# A nanobody against a BolA family transcriptional regulator, edit by edit

The target was a BolA family transcriptional regulator from Pseudomonadota.

Target sequence, possibly one domain of the protein: MISAEIEARLRAELAPLELSIRDDSAQHAGHAGAREGGHFHVAVVSDRFTGLQRLARHRLVYHCLSDLMQRGIHALAIDARAPGEH

Starting nanobody, numbered sequentially rather than by an antibody scheme: EVQLLESGGGEVQPGGSLRLSCAASGFTFSLSLMSWYRQAPGKQREWVSTISDDGGTDYAESVKGRFTISRDNAKNTLYLQMSSLRAEDTAVYYCATAPIAGITERVVEYRFYWGQGTLVTVKP

Predicted starting complex, target first:
């Protein structure tokens, strides 16, 4: 399951305090790109994000998942927060 | 529509060099992460290198010191300079990108696109 692999990578690399992964692929099933891969929403809270701007946080997430892009990720929505952020 | 067109593949002797190119269109190239991947026959596709919009680079351990990723934002072109090539570098090389597809207050959505690939063969 690609979502379980996403979770395992993020836990190993970011040691998150909170982690939520949602497979949004069903909400996009009627789109022309549905066979190009899944749509995932990742919400992650990690100390690794403290002091980083949004783009740098997203780069950390992408780095953790870079080898999974070949295996069925078409779209990735990222919500990356440091502890205590809204 | 996003298009990625790789070129520059071919046959080369061990120790040789090749330069791969990827012509990009259909998205804002200068603001996008760009990557190279490769797939040897019978194996899973593996990450090779990434270059960020600000020029930062990262490489797989197997290619560090031998491969250099670069970009030309004026030409919307991604490059991979390969040197000291080995038989294990034989693969189809793919250009890839993840442009932003949407933004909300704290969430950014990226979409992933791949080229058709260009074959690199390092002779035994």
């Amino acid at each position: 399951m690609i979502s379980a692999e996403i979770e395992a990578r993020l836990r190993a690399e970011l040691a998150p305090l909170e982690l939520s992964i949602r497979d949004d692929s069903a909400q996009h099933a009627g789109h022309a790109g549905a066979r190009e891969g899944g749509h995932f929403h990742v919400a992650v809270v990690s100390d690794r994000f403290t002091g980083l701007q949004r783009l740098a946080r997203h780069r950390l997430v992408y780095h953790c998942l870079s080898d999974l892009m070949q295996r069925g990720i078409h779209a990735l929505a990222i919500d990356a927060r440091a502890p205590g952020e809204h | 529509e996003v298009q990625l067109l790789e070129s520059g593949g071919g046959e080369v002797q061990p120790g040789g060099s090749l330069r791969l190119s990827c012509a990009a269109s259909g998205f804002t190239f200068s603001l996008s992460l760009m990557s190279w991947y490769r797939q040897a026959p019978g194996k899973q596709r593996e990450w090779v290198s990434t270059i960020s919009d600000d020029g930062g680079t990262d490489y797989a351990e197997s290619v560090k010191g031998r491969f250099t990723i670069s970009r030309d934002n004026a030409k919307n072109t991604l490059y991979l300079q390969m040197s000291s090539l080995r038989a294990e570098d034989t693969a189809v090389y793919y250009c890839a990108t993840a442009p932003i597809a949407g933004i909300t207050e704290r969430v950014v959505e990226y979409r992933f696109y791949w080229g058709q690939g260009t074959l690199v063969t390092v002779k035994p």

All structures and changes in binding were predicted by computation, and none was confirmed by measurement.

## CDR2 beside target H63

The mutant containing D58E was predicted to bind about as tightly as the starting design, which remained the running best. Binder D58 had hydrogen-bonded to target H63, whereas the longer glutamate only grazed it. Elsewhere, binder R106 gained a salt bridge to target D79. Either the lost bond mattered little or the new bridge offset it.

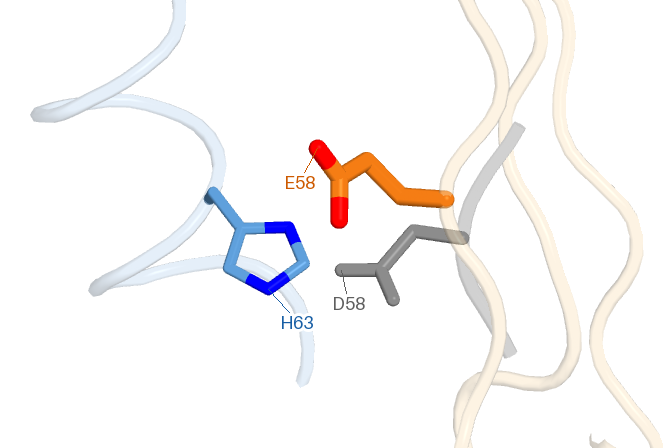
D58E beside target H63, with the old side chain in gray, the new one in orange and the target in blue. These views use one predicted model apiece and draw its polar contacts as dashes; a bond that most other predictions lack is treated as absent in the text.

## CDR3 and the target's strand

With R106N, the binder's predicted grip was about the same as the running best's, and the edit was dropped. The arginine had rested against target D79 and H86 and hydrogen-bonded to the H86 backbone, but it also sat near the like charge of target R81. Asparagine kept only glancing contacts, so relief from repulsion may have balanced the lost interactions.

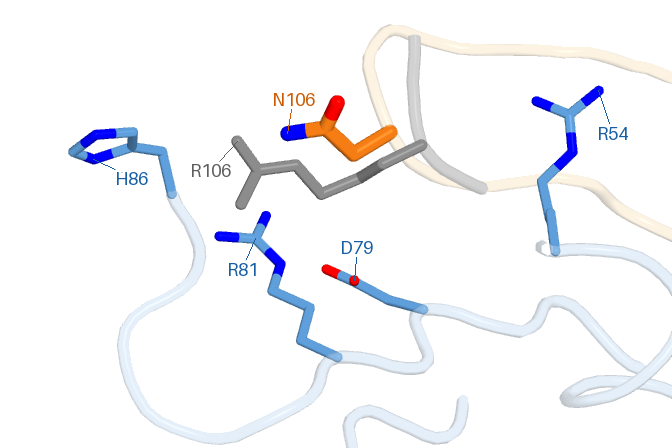
R106N with target R54, D79, R81 and H86.

Introducing V107T raised predicted binding, and this mutant became the running best. Valine had lain against target A77 and D79, while threonine, similar in shape but carrying a hydroxyl, met target H41, I78 and D79. A more polar residue may have suited that surface. However, binder R45 and D58 lost hydrogen bonds to the target, so the contacts did not clearly explain the gain.

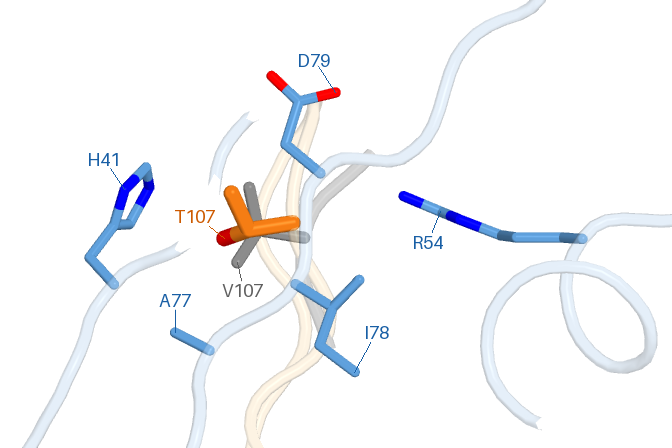
V107T with target H41, A77, I78 and D79.

The sequence containing Y110W was predicted to bind more loosely and was set aside. Like tyrosine, tryptophan hydrogen-bonded to target H58 and paired with the backbone of target L76, but it touched target L55 in place of Y62. Binder T107 also traded target H41 and D79 for A77, suggesting that the larger ring disturbed how the loop sat.

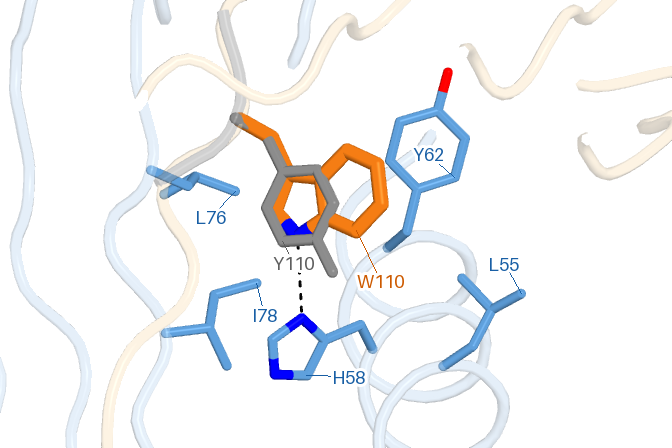
Y110W with target L55, H58, Y62, L76 and I78.

Once A101R was made, the binder was expected to hold on about as tightly as the running best, so alanine stayed. Neither residue made a lasting contact with the target, which probably left the added charge without a partner.

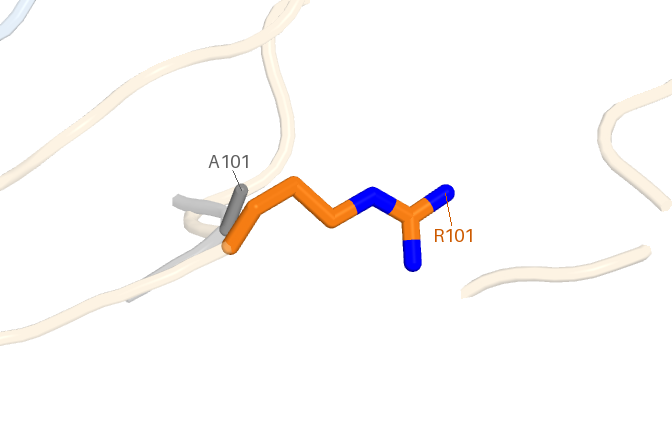
A101R, with no target residue close enough to be drawn.

Introducing R106S lowered predicted binding, and arginine was retained. In the running best, R106 was notable only for its closeness to the positive target R81, and serine merely brushed target I78, D79 and R81. Removing a like charge would normally help, so these contacts did not account for the loss.

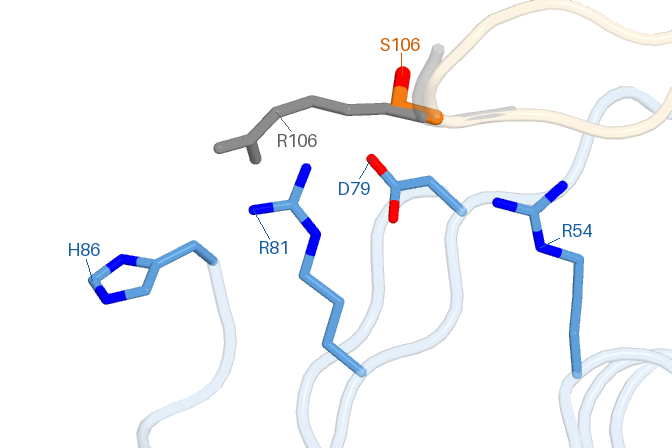
R106S with target R54, D79, R81 and H86.

## Around the target's helical face

The mutant containing L33F was predicted to bind far more tightly and became the running best, carrying V107T with it. In CDR1, leucine had touched target Y62, while phenylalanine reached both Y62 and R59. A broad aromatic ring can lie against both tyrosine and arginine, and it probably filled this space better. Binder T50 also gained contact with target Y62 and H63 and a hydrogen bond to target S66, as though the neighbouring surfaces had settled closer together.

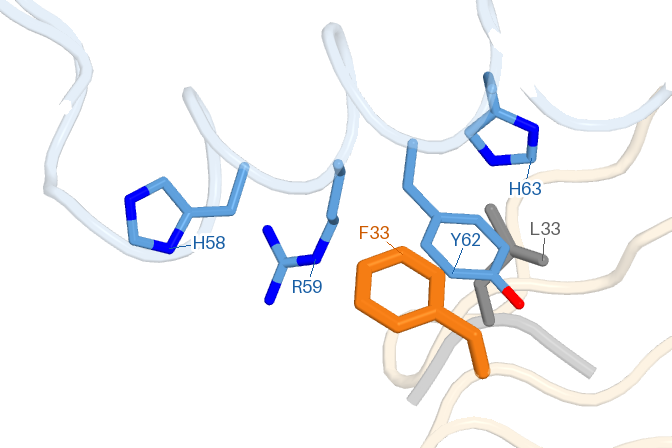
L33F with target H58, R59, Y62 and H63.

With D54Q, the modelled grip was far looser than the running best's, and the edit was rejected. Binder D54 had formed a salt bridge with target R59, but neutral glutamine found no steady partner. Binder F33 also lost target Y62, and binder Y37 lost its hydrogen bond to the backbone of target S66. The negative charge seemed to help position this whole side of the nanobody.

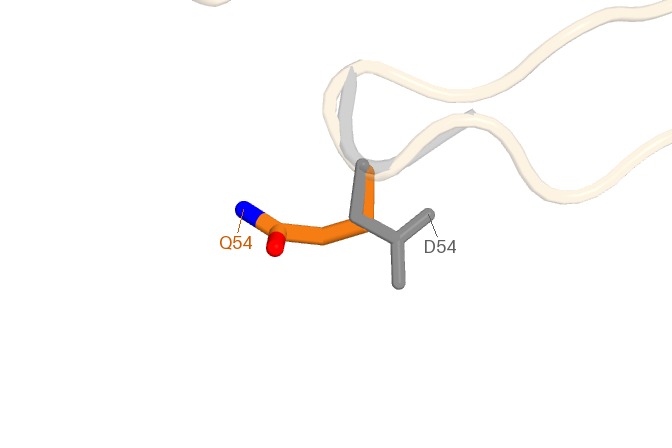
D54Q, with the old binder laid onto the new pose and no target residue close enough to be drawn.

Introducing D58N+V108T raised predicted binding, and both edits joined the running best. Binder N58, like the aspartate before it, only skimmed target H63. Binder T108 kept valine's contact with target H58 and its backbone pairing with target I78, while simple contact with target R54 became a hydrogen bond. Elsewhere, binder S52 gained a hydrogen bond to target H63, and binder R106 a salt bridge to target D79. The new hydroxyl offered a plausible explanation, but neither edit was tried alone, so neither could take the credit.

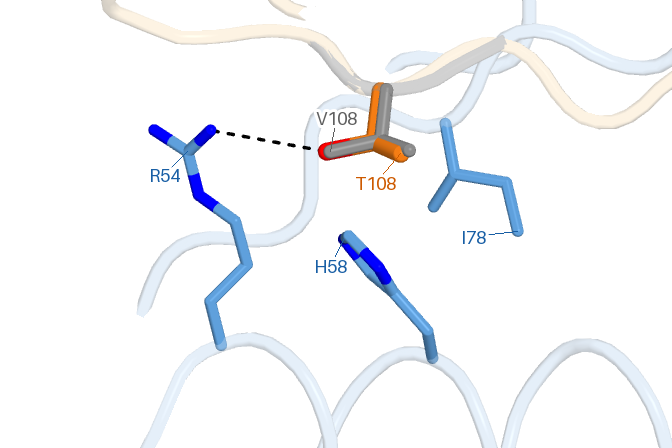
V108T with target R54, H58 and I78.

The sequence containing T50H+D53W was predicted to bind more loosely and was not kept. Binder H50 still touched target H63 and hydrogen-bonded to target S66, but lacked threonine's contact with target Y62. Binder W53 lay against target L55 and R59 at the cost of aspartate's salt bridge to R59. Binder S52 also lost its hold on target H63. Either edit, or both, could have caused the decline.

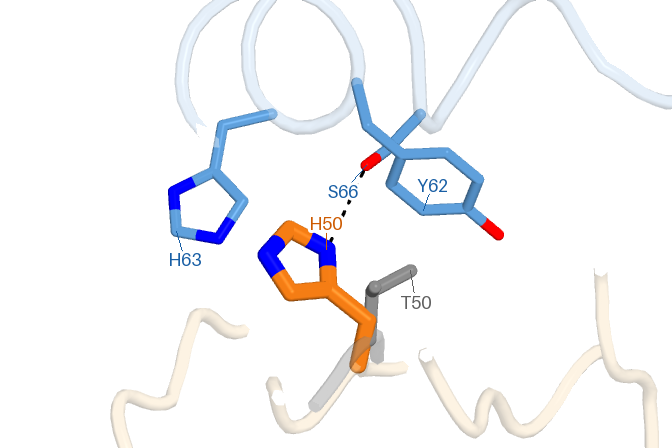
T50H with target Y62, H63 and S66.

Once T50L was made, the computed grip was looser than the running best's, so threonine stayed. Leucine kept contact with target H63 but lost target Y62 and had no hydroxyl to offer target S66. Binder S52 again came away from target H63. A small polar side chain appeared to fit here better than a larger hydrophobic one.

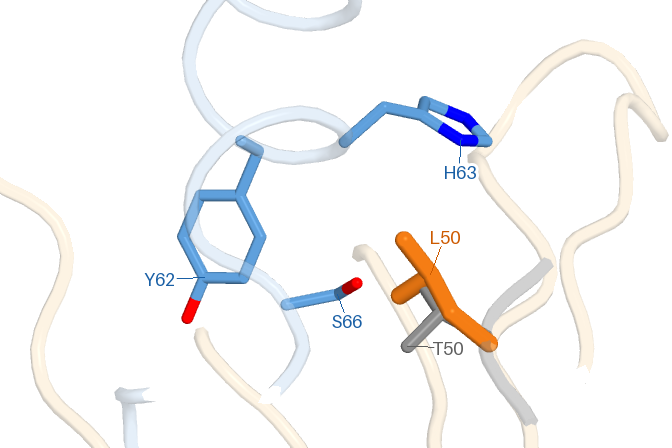
T50L with target Y62, H63 and S66.

## CDR3 beside target A77

Introducing T107V left predicted binding essentially intact, and the running best kept threonine. By then T107 rested on target A77. The restored valine touched target A77 and D79, while binder R106 lost its bridge to D79. Threonine's earlier advantage did not reappear, suggesting that it depended on the rest of the design.

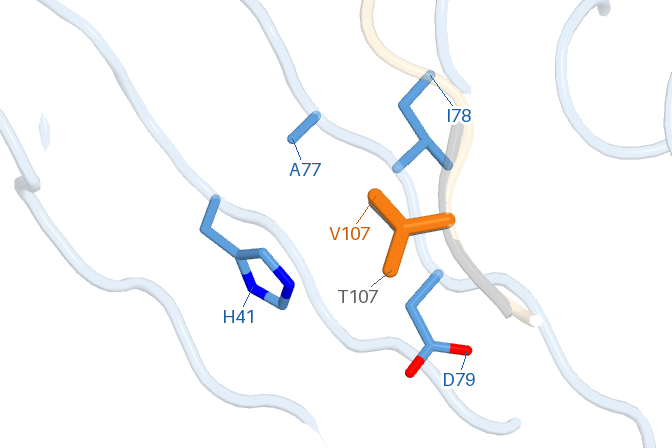
T107V with target H41, A77, I78 and D79.

## CDR1 and CDR2 near target R59 and H63

The mutant containing S52R was predicted to bind far more loosely and was discarded. Serine had nestled against target R59 and H63 and hydrogen-bonded to H63, whereas arginine scarcely reached H63. Binder R45, W47 and T50 lost contacts too. A long, positive side chain probably both crowded and repelled target R59, shifting the pose.

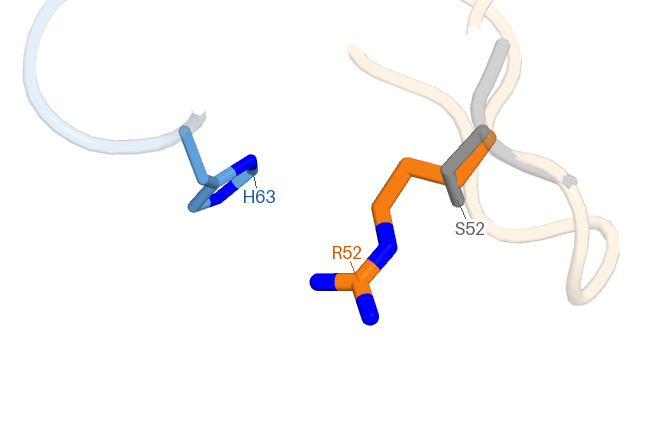
S52R beside target H63, with the old binder laid onto the new pose.

With G56R+N58T, the binder was expected to grip about as tightly as the running best, and neither edit was carried forward. Glycine had grazed target H63, and R56 did little more at target L60 and H63. Binder T58 replaced asparagine's faint contact with closer packing and a hydrogen bond to target H63. As this pair showed, an added hydrogen bond need not improve the prediction.

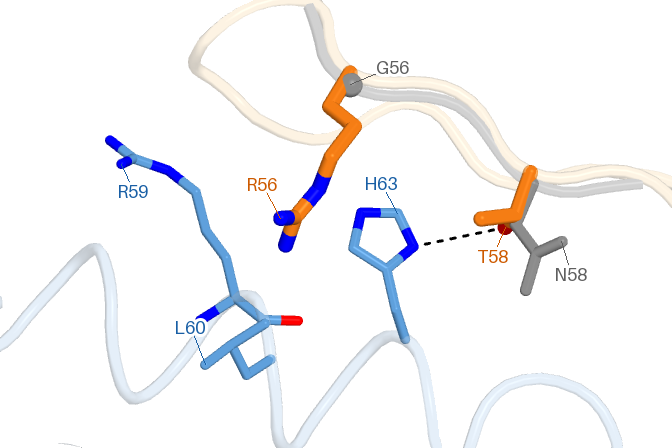
G56R+N58T with target R59, L60 and H63.

Introducing F33H+D54W sharply lowered predicted binding, and the pair was rejected. The smaller, more polar histidine only brushed target R59 and Y62, where phenylalanine had sat firmly. Tryptophan gave up aspartate's salt bridge to target R59 for glancing contacts with it and target L55. Binder Y37, W47 and T50 also lost interactions. Both edits loosened contacts around target R59, and their effects could not be separated.

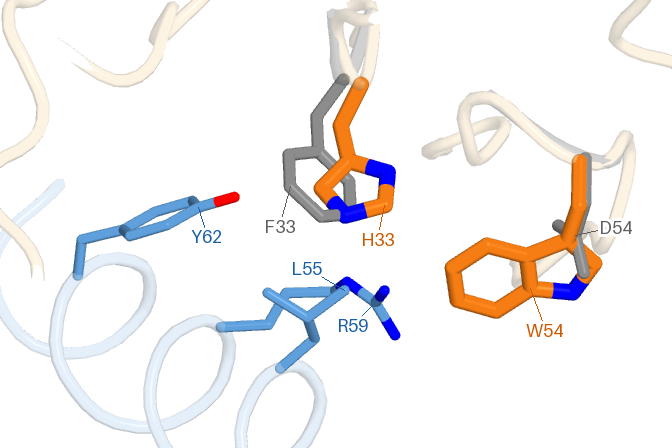
F33H+D54W with target L55, R59 and Y62, the old binder laid onto the new pose.

## The aromatic residues of CDR3

The sequence containing Y110N was predicted to bind far more loosely, so tyrosine stayed. Y110 had lain against target H58 and I78, hydrogen-bonded to H58 and paired with the backbone of target L76. The mutant could not be placed reliably on the target, leaving its contacts unknown. Asparagine may have been too small to span the space between helix and strand.

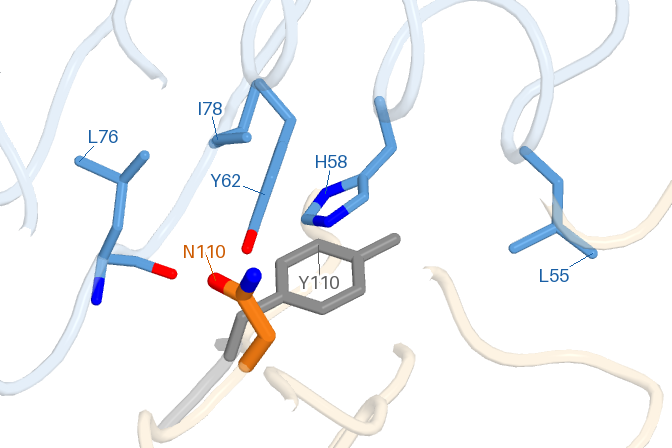
Y110N with target L55, H58, Y62, L76 and I78.

Once F112G was made, the modelled grip was looser than the running best's, and the edit was dropped. Phenylalanine had fitted against target Y62, M69 and H74, while glycine retained only the backbone pairing with H74. Removing the ring probably left a gap and made the loop more flexible.

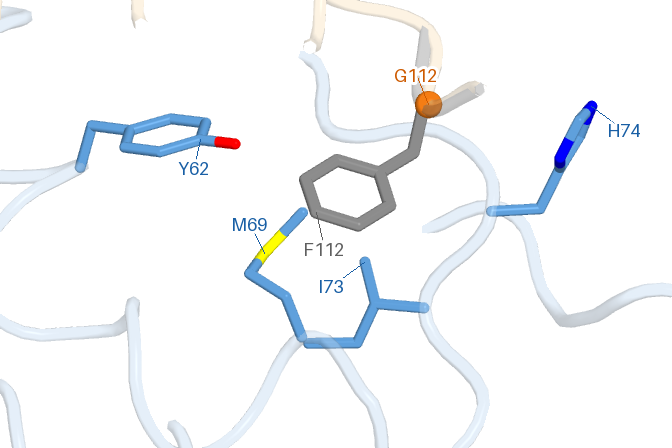
F112G with target Y62, M69, I73 and H74.

## The interface as a whole

The best design overall carried L33F+D58N+V107T+V108T. It was predicted to bind far more tightly than the starting nanobody, and its interface was modelled with confidence.

Final sequence: EVQLLESGGGEVQPGGSLRLSCAASGFTFSLSFMSWYRQAPGKQREWVSTISDDGGTNYAESVKGRFTISRDNAKNTLYLQMSSLRAEDTAVYYCATAPIAGITERTTEYRFYWGQGTLVTVKP

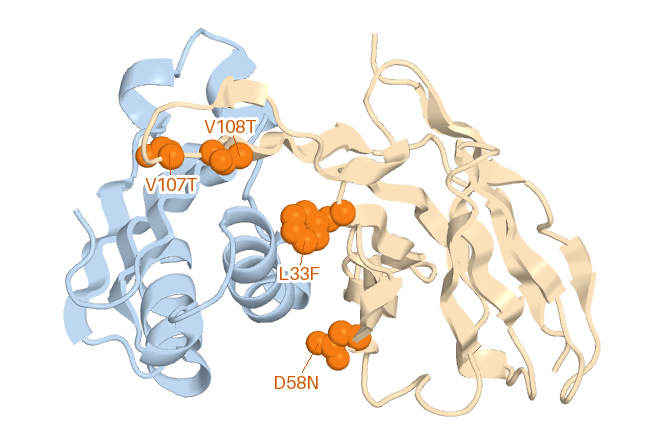
The final complex, with the target in pale blue, the binder in pale orange and side chains that differ from the start as orange spheres.

On the target's helical face, the predictions favored phenylalanine at binder position 33 against target R59 and Y62, and an acid at binder position 54 to pair with R59. Binder D53 also bridged to R59, though it was never edited alone. Small hydroxyl-bearing residues, binder T50 and S52, suited the surface around target H63 and S66.

Along the target's strand, the predictions favored a CDR3 that paired backbone to backbone and carried Y110 and F112, with tyrosine preferred at 110 over both tryptophan and asparagine. Binder T108 was favored in combination with N58, while T107 helped in only one setting. Binder positions 56, 58 and 101 appeared tolerant, and position 106 gave mixed results.

The changes to avoid, by these predictions, were removing negative charge near target R59, putting bulkier residues at binder positions 50 or 52, especially arginine at 52, and stripping the rings from binder positions 110 and 112.